User: What chemical problem does a binder face on the prealbumin-like fold domain-containing protein from Emticicia? I am starting from a 94-residue minibinder.

Target sequence: MLVTLLACSSQTITPDVGSLDLKVTIGPLCPVEPCNKTTDDIRKVYEAYTFTVKEAKTGKVVLEKTLAYNGTNGVLKSTDMSVGEYELDFTPKSFFTKQGFPRPFTIEKNKTTQLEIAIDTGIR

Starting binder: GYVEFEEGSLPYYLNIYRAAVYAFGDIKELFEIDEKLEKLLEKKNVSEKEYDKYADEISDIVMKKMPKKYLKKISKKKLKEKFRDALKEYKKNQ

Here is the predicted structure of the unmutated complex.
């Protein structure tokens, strides 16, 4: 039994999972230059958006969280996602942000799916 | 760059209001504007009273956030009327 378990564990098949790496830019946020918004002001804008990931076939929500802000753009990362088809969406929507959502994407085994989203604030 | 909006259009006035609210307030107040607008645009029939109420509410948000030195240069009545008219025109062509 011990020898058999060690042999099985040494040759285990890796799970069929991949990762998502979402990058979000939100703008314009500074209608005049120089921008008078602090990093904290901008961070609050990013953190006010909630992103949702659903399995395409079932509609099951597998992720729902606000964006983090890294000083340049919004980020959202997820690991250990089952291989398959998904839809990305976010709230809230505005007059300027409705097109292109929900957005389909695929998770592939041992890969990171890179998505880039731009949110137009309608500020000019 | 970003495309400029045509003067008199609905996005033109939304830009003015959203920029003012963001400049002097926070993002949550933009979301309030967005929610009110989406509810109105989804209705099949909108009364004159409803157009006036919406335009008034949005104009109040903007005027509340503006520093008093700018309020002397801005007529709420005129802004409200222009926004209301742009909203009606957009809805008519929807």
């Amino acid at each position: 039994m011990l020898v058999t378990l060690l042999a099985c564990s040494s040759q285990t098949i890796t799970p069929d999972v991949g990762s998502l790496d979402l990058k979000v830019t939100i703008g314009p946020l500074c209608p005049v230059e120089p921008c008078n918004k602090t990093t904290d002001d901008i961070r609050k804008v990013y953190e006010a958006y909630t992103f949702t990931v659903k399995e395409a076939k079932t509609g099951k929500v597998v992720l729902e969280k606000t964006l983090a802000y890294n000083g340049t753009n919004g980020v959202l990362k997820s690991t250990d996602m089952s291989v398959g088809e998904y839809e990305l969406d976010f709230t809230p929507k505005s007059f300027f942000t409705k097109q292109g959502f929900p957005r389909p994407f695929t998770i592939e085994k041992n890969k990171t799916t890179q998505l880039e989203i731009a949110i137009d604030t309608g500020i000019r | 760059g970003y495309v400029e909006f045509e003067e008199g259009s609905l996005p033109y006035y939304l830009n003015i209001y959203r920029a003012a609210v963001y400049a002097f307030g926070d993002i949550k107040e933009l979301f309030e504007i967005d929610e009110k607008l989406e509810k109105l645009l989804e209705k099949k029939n909108v009364s004159e009273k409803e157009y006036d109420k919406y335009a008034d509410e949005i104009s109040d948000i903007v005027m509340k956030k503006m520093p008093k030195k700018y309020l002397k240069k801005i007529s709420k009545k005129k802004l409200k009327e222009k926004f209301r008219d742009a909203l009606k025109e957009y809805k008519k062509n929807q």

Model: It has to cover greasy side chains while satisfying the polar backbone between them. The target's site is mostly loops, carrying Phe95, Phe96 and Ile123 alongside the charged Arg124, with Val45 and Ala48 on a helical stretch. The binder meets it mainly with an N-terminal loop and its first two helices. All structures and binding outcomes here are computed, with none measured.

User: What does Phe31Gly, in the binder's second helix, do?

Model: Predicted affinity falls sharply. The phenyl ring rests against the target's Ala48, Tyr49 and Pro92, and with glycine the binder has no reliable placement. Removing the ring probably uncovers that nonpolar patch, and glycine may also loosen the helix.

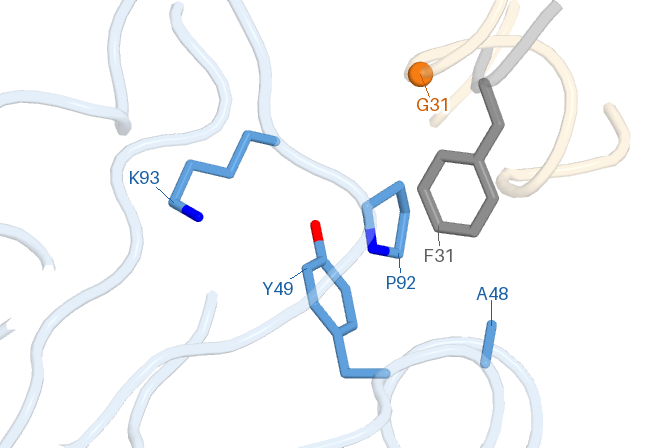
Phe31Gly near target Ala48, Tyr49 and Pro92, with the old side chain gray, the new one orange and target residues blue. In every panel, a dashed line is a polar contact in that particular model; the description keeps to bonds found in a majority of the models.

User: And Tyr2Gln, in the N-terminal loop?

Model: Predicted binding is about the same. Tyrosine touches the target's Pro28, Asp120 and Arg124, while glutamine keeps only Pro28. Other contacts shift in both directions, so the ring seems dispensable. The starting design remains the current lead.

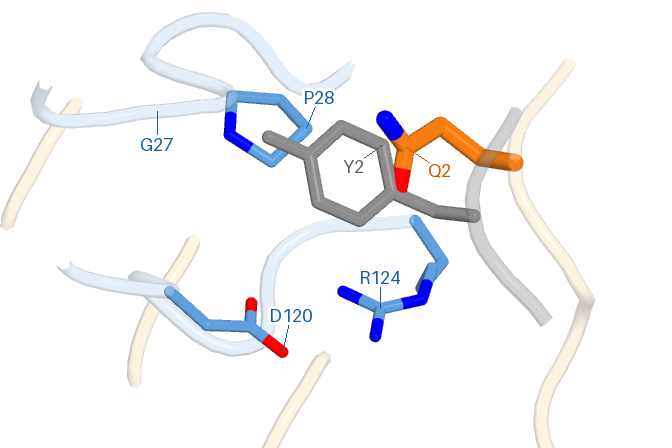
Tyr2Gln beside target Pro28, Asp120 and Arg124.

User: What about Glu38Gln, in the second helix?

Model: It comes out ahead in the prediction and becomes the current lead. Glutamate forms a salt bridge with the target's Lys98, whereas neutral glutamine has no lasting target contact. The contacts don't explain the gain, though exposed salt bridges often contribute little because water competes for both charges.

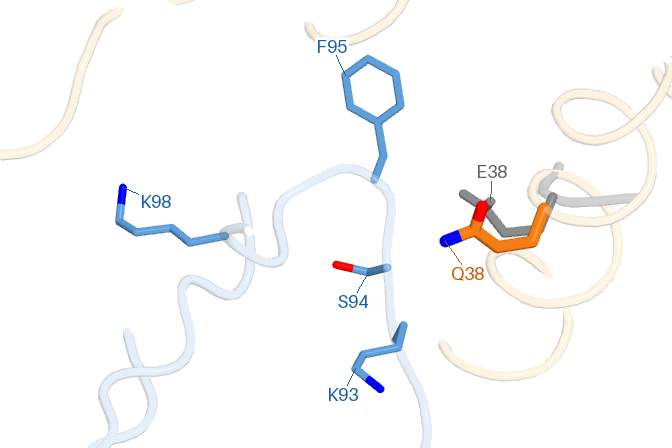
Glu38Gln with target Ser94, Phe95 and Lys98.

User: How does Tyr22Met fare, in the first helix?

Model: Predicted affinity rises, and the current lead now carries Met22 with Gln38. Tyrosine touches the target's Leu29, Lys37, Val45 and Ile123. Methionine keeps the Ile123 contact and the backbone hydrogen bond to Lys37, while binder Ala19 newly meets target Pro31 and binder Ile27 reaches target Ala48. A slimmer, flexible side chain may let its neighbors settle closer.

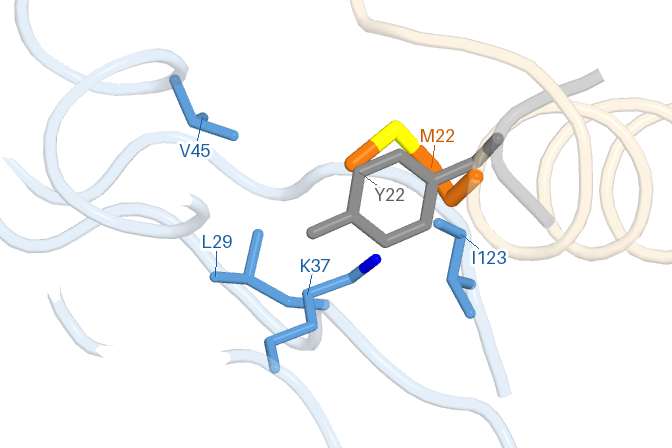
Tyr22Met among target Leu29, Lys37, Val45 and Ile123.

User: What happens with Arg18Asn, a turn earlier in that helix?

Model: There is a large predicted loss. Arginine lies against the target's Phe96 and hydrogen-bonds to the backbone of Thr121. Asparagine keeps the bond but loses the ring, and new contacts elsewhere don't compensate. The hydrogen bond alone appears insufficient.

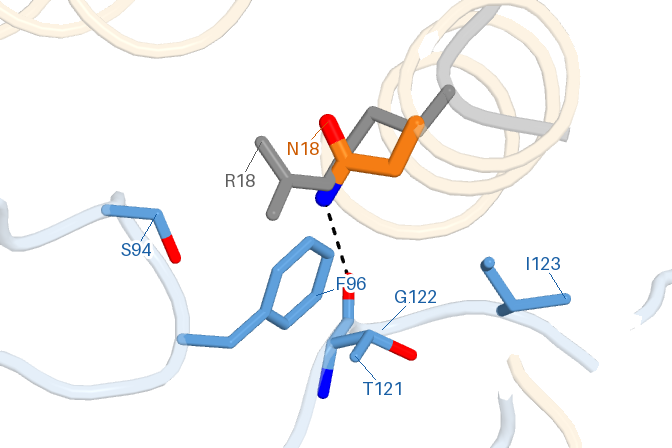
Arg18Asn near target Phe96 and Thr121.

User: And Phe5Tyr, in the N-terminal loop?

Model: This variant is predicted to bind better, so Tyr5 joins the current lead. The ring still contacts the target's Phe96 and Arg124, and a hydrogen bond forms to the backbone of Gly122. Binder Arg18 also reaches target Ile123, although binder Val3 loses its backbone bond to Arg124. The added hydroxyl plausibly satisfies a polar group without sacrificing aromatic packing.

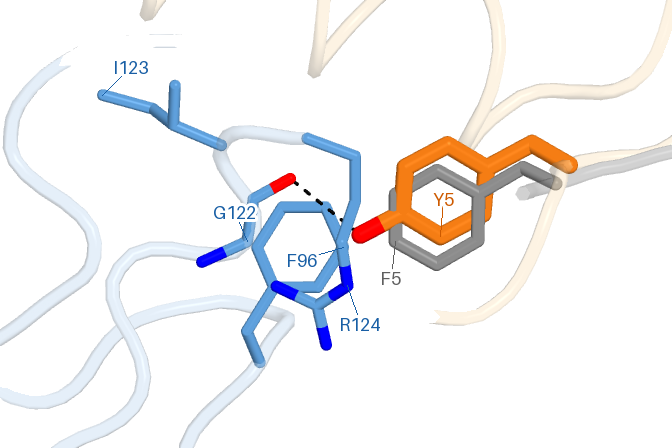
Phe5Tyr with target Phe96, Gly122 and Arg124.

User: What does Phe31Gly do on this current lead?

Model: Again, predicted affinity drops steeply. Glycine only grazes the target's Pro92, leaving Ala48 and Tyr49 without the ring. Binder Met22 picks up target Leu29 and Val45, but that apparently cannot replace the lost coverage.

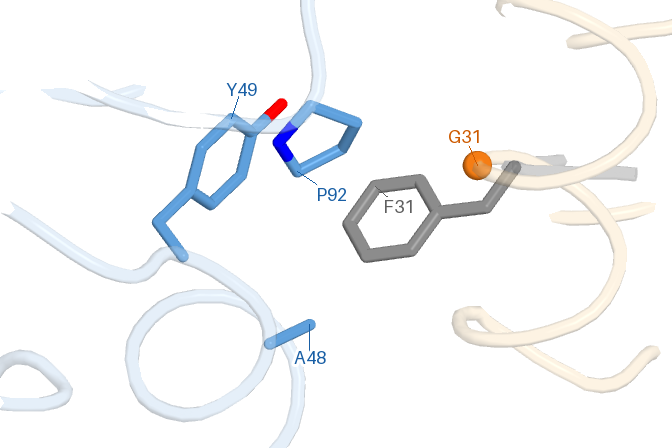
Phe31Gly facing target Ala48, Tyr49 and Pro92.

User: How about Arg18Ser?

Model: It finishes far behind in the prediction. Arginine now spans the target's Phe96, Ile123 and Thr121 backbone, and serine scarcely reaches any of them. It seems too short for either the packing or the hydrogen bond.

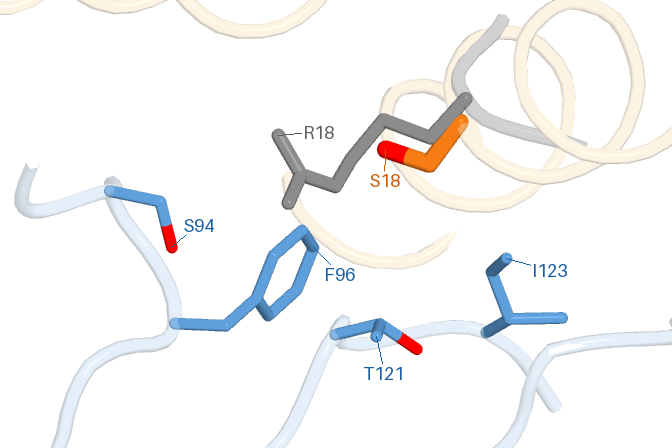
Arg18Ser with target Phe96, Thr121 and Ile123.

User: What comes of Gln38Asp?

Model: The prediction is essentially level, and Gln38 stays. Glutamine has no persistent partner on the target, and aspartate merely brushes Lys93. Since an acid is tolerated here, the earlier gain is hard to attribute simply to removing negative charge.

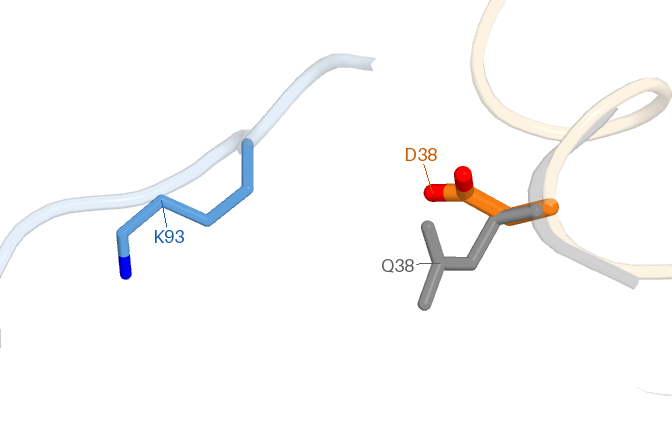
Gln38Asp near target Lys93.

User: And Arg18Leu?

Model: The predicted loss is large. Leucine contacts the target's Phe96 and Gly122 but gives up Ile123 and cannot hydrogen-bond to Thr121 through its side chain. A new salt bridge from binder Glu4 to target Arg124 doesn't rescue it. Taken with asparagine, this suggests the position needs nonpolar contact and a hydrogen bond together.

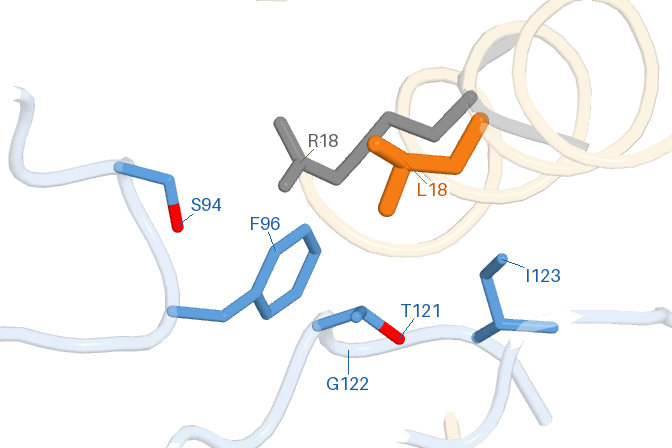
Arg18Leu beside target Phe96, Thr121, Gly122 and Ile123.

User: What does Ile27Lys do, in the second helix?

Model: It is predicted to bind much worse. Isoleucine sits against the target's Val45 and Ala48, and the lysine variant has no dependable bound arrangement. A charge probably suits this nonpolar spot poorly, and the target's nearby Lys44 might repel it.

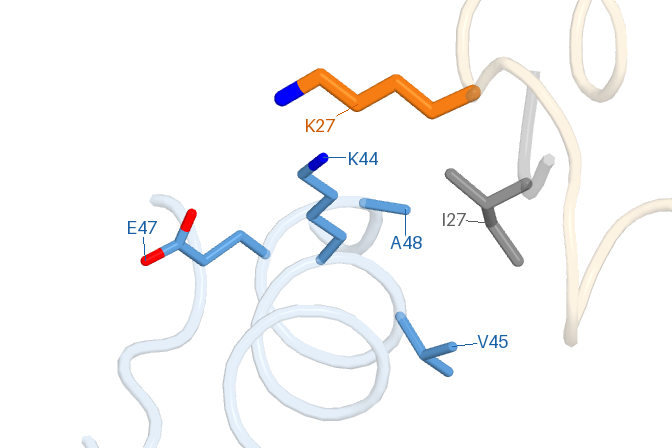
Ile27Lys with target Lys44, Val45, Glu47 and Ala48.

User: What about Val3Ile, in the loop?

Model: Predicted affinity hardly moves, so Val3 stays. Both residues only skim the target's Arg124, and the extra carbon seems to find nothing more to cover.

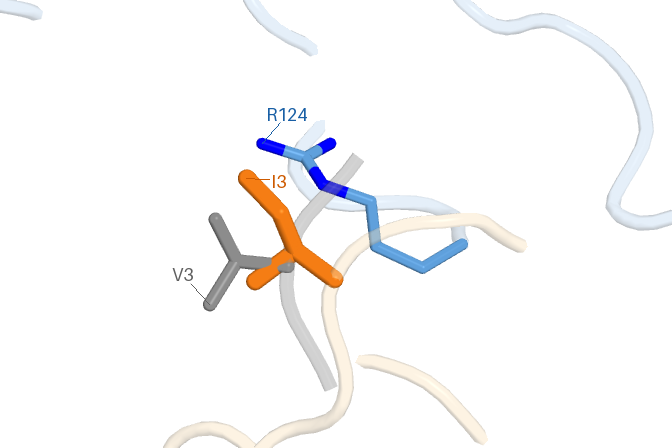
Val3Ile next to target Arg124.

User: How does Phe31Trp compare?

Model: It falls well behind in the prediction. Tryptophan keeps the target's Ala48 and Pro92 but loses Tyr49, and farther along the helix binder Leu41 loses target Phe95. The larger ring may displace the helix, which suggests that shape matters as well as aromatic character.

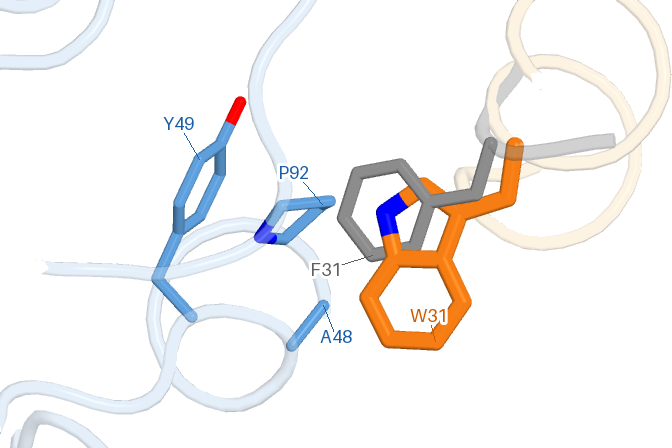
Phe31Trp against target Ala48, Tyr49 and Pro92.

User: And Tyr5Pro?

Model: Predicted affinity falls heavily. Tyrosine links the target's Phe96, Arg124 and Gly122 backbone, while the proline variant cannot be placed with confidence. Proline lacks both the aromatic ring and the hydroxyl, and it restricts the backbone, so any of these could be responsible.

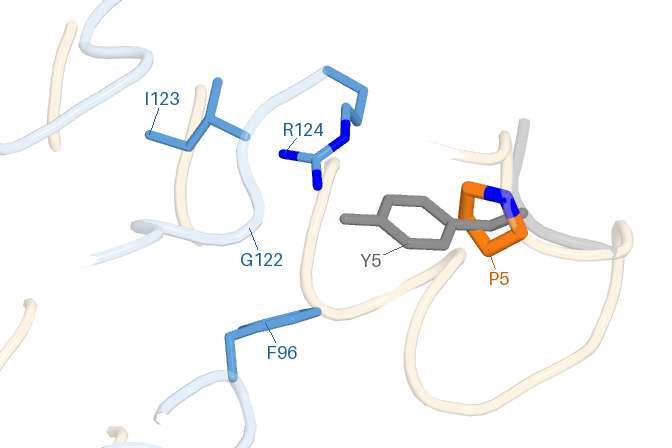
Tyr5Pro, overlaid on the earlier design's pose, with target Phe96, Gly122 and Arg124.

User: What happens with Asp34Leu, in the second helix?

Model: This brings a large predicted loss. Aspartate lies against the target's Ser94, and with leucine no trustworthy pose emerges. That modest contact doesn't explain so big a drop, though a small polar residue may suit the serine's surroundings better than a greasy one.

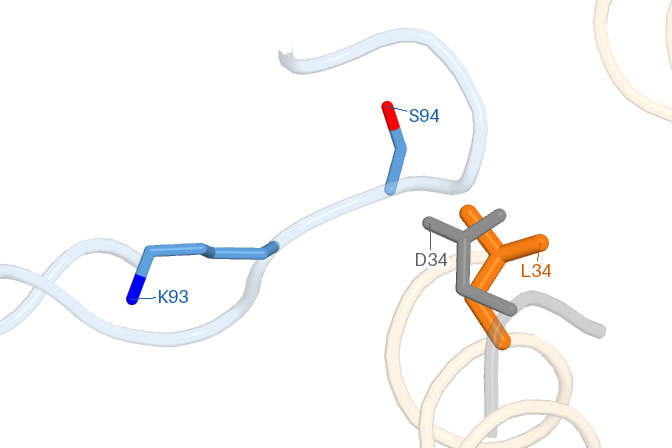
Asp34Leu near target Lys93 and Ser94.

User: What about Arg18Thr?

Model: The variant is predicted to bind far worse. Threonine retains the target's Ile123 but loses Phe96 and the Thr121 hydrogen bond, and binder Pro11 also parts from Phe96. Like the other replacements, it does only part of what arginine's long chain and polar tip do together.

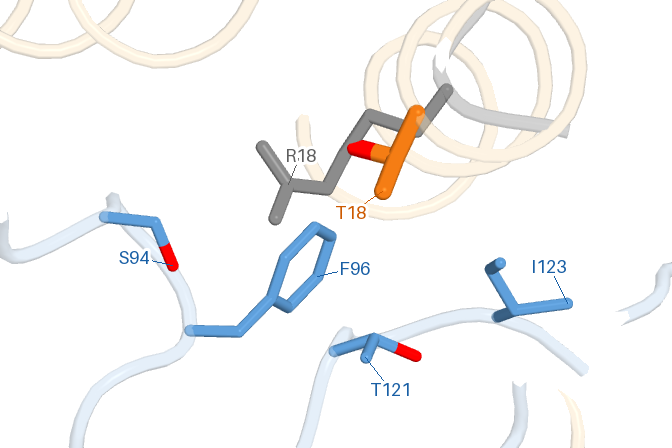
Arg18Thr with target Phe96, Thr121 and Ile123.

User: And Phe31Arg?

Model: Predicted affinity falls, though less than with glycine or tryptophan. Arginine keeps the target's Pro92 and hydrogen-bonds to the backbone of Ala48, but loses the packing against Ala48 and Tyr49. Its flexible chain seems only a partial substitute for the ring.

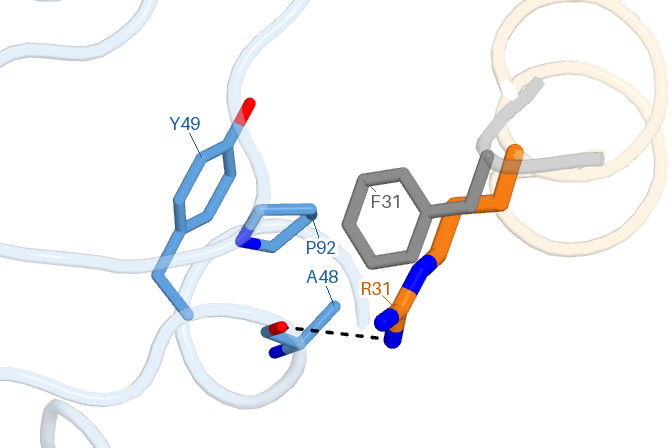
Phe31Arg beside target Ala48, Tyr49 and Pro92.

User: What does Asn15Phe do, in the first helix?

Model: It comes out behind in the prediction. Asparagine touches the target's Arg124 and hydrogen-bonds to its backbone. Phenylalanine contacts Ile123 and Arg124 but cannot make that bond, while binder Pro11 loses target Phe96 and binder Ala19 loses target Pro31. The added bulk probably disturbs the helix's seating while leaving a polar group unpaired.

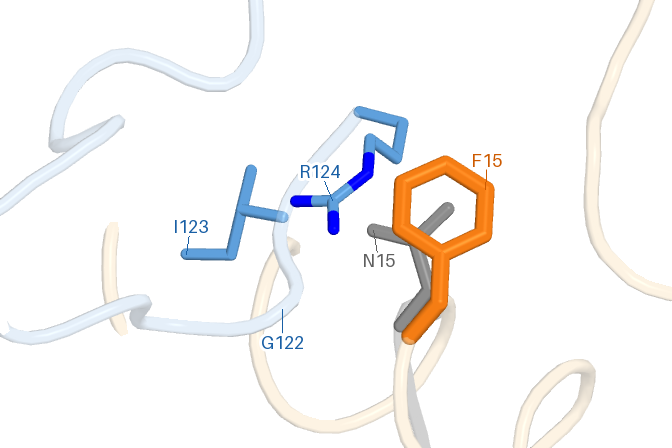
Asn15Phe with target Gly122, Ile123 and Arg124.

User: Which design is best overall?

Model: It is the one combining Glu38Gln, Tyr22Met and Phe5Tyr. It is predicted to bind far better than the starting design, and its modelled interface is confident.

Final binder: GYVEYEEGSLPYYLNIYRAAVMAFGDIKELFEIDEKLQKLLEKKNVSEKEYDKYADEISDIVMKKMPKKYLKKISKKKLKEKFRDALKEYKKNQ

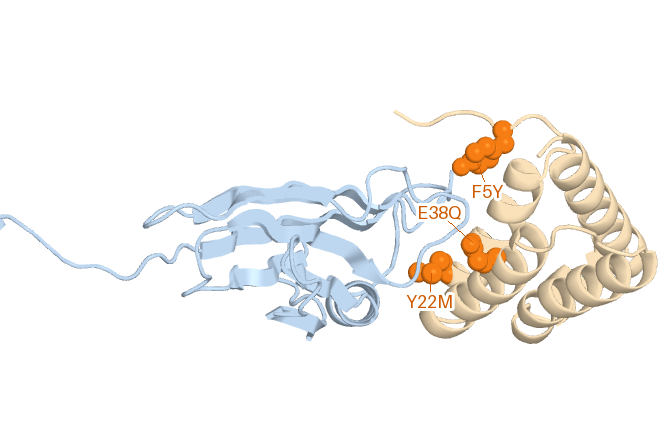
The whole final complex, with the target pale blue, the binder pale orange and the side chains that differ from the start as orange spheres.

User: So what does this target want from a binder?

Model: The predictions favor well-fitted nonpolar contacts alongside hydrogen bonds to the target's loop backbone. On the binder, that means tyrosine at 5 for target Phe96 and Gly122, asparagine at 15 for target Arg124, and arginine at 18 to span target Phe96, Thr121 and Ile123. They also favor flexible methionine at 22, nonpolar isoleucine at 27 against target Val45 and Ala48, phenylalanine at 31 over target Ala48, Tyr49 and Pro92, and small, polar aspartate at 34 by target Ser94.

Binder Leu10, Pro11, Leu14, Leu37, Leu41 and Tyr90 surround target Phe95 in the model, though no variant tests them. Binder positions 2 and 3 tolerate the changes tried, and at 38 glutamine or aspartate serves without the salt bridge to target Lys98.

The predictions argue against shortening Arg18, shrinking or enlarging the ring at 31, putting a positive charge at 27 or 31, placing proline at 5, and trading the polar residues at 15 and 34 for greasy ones.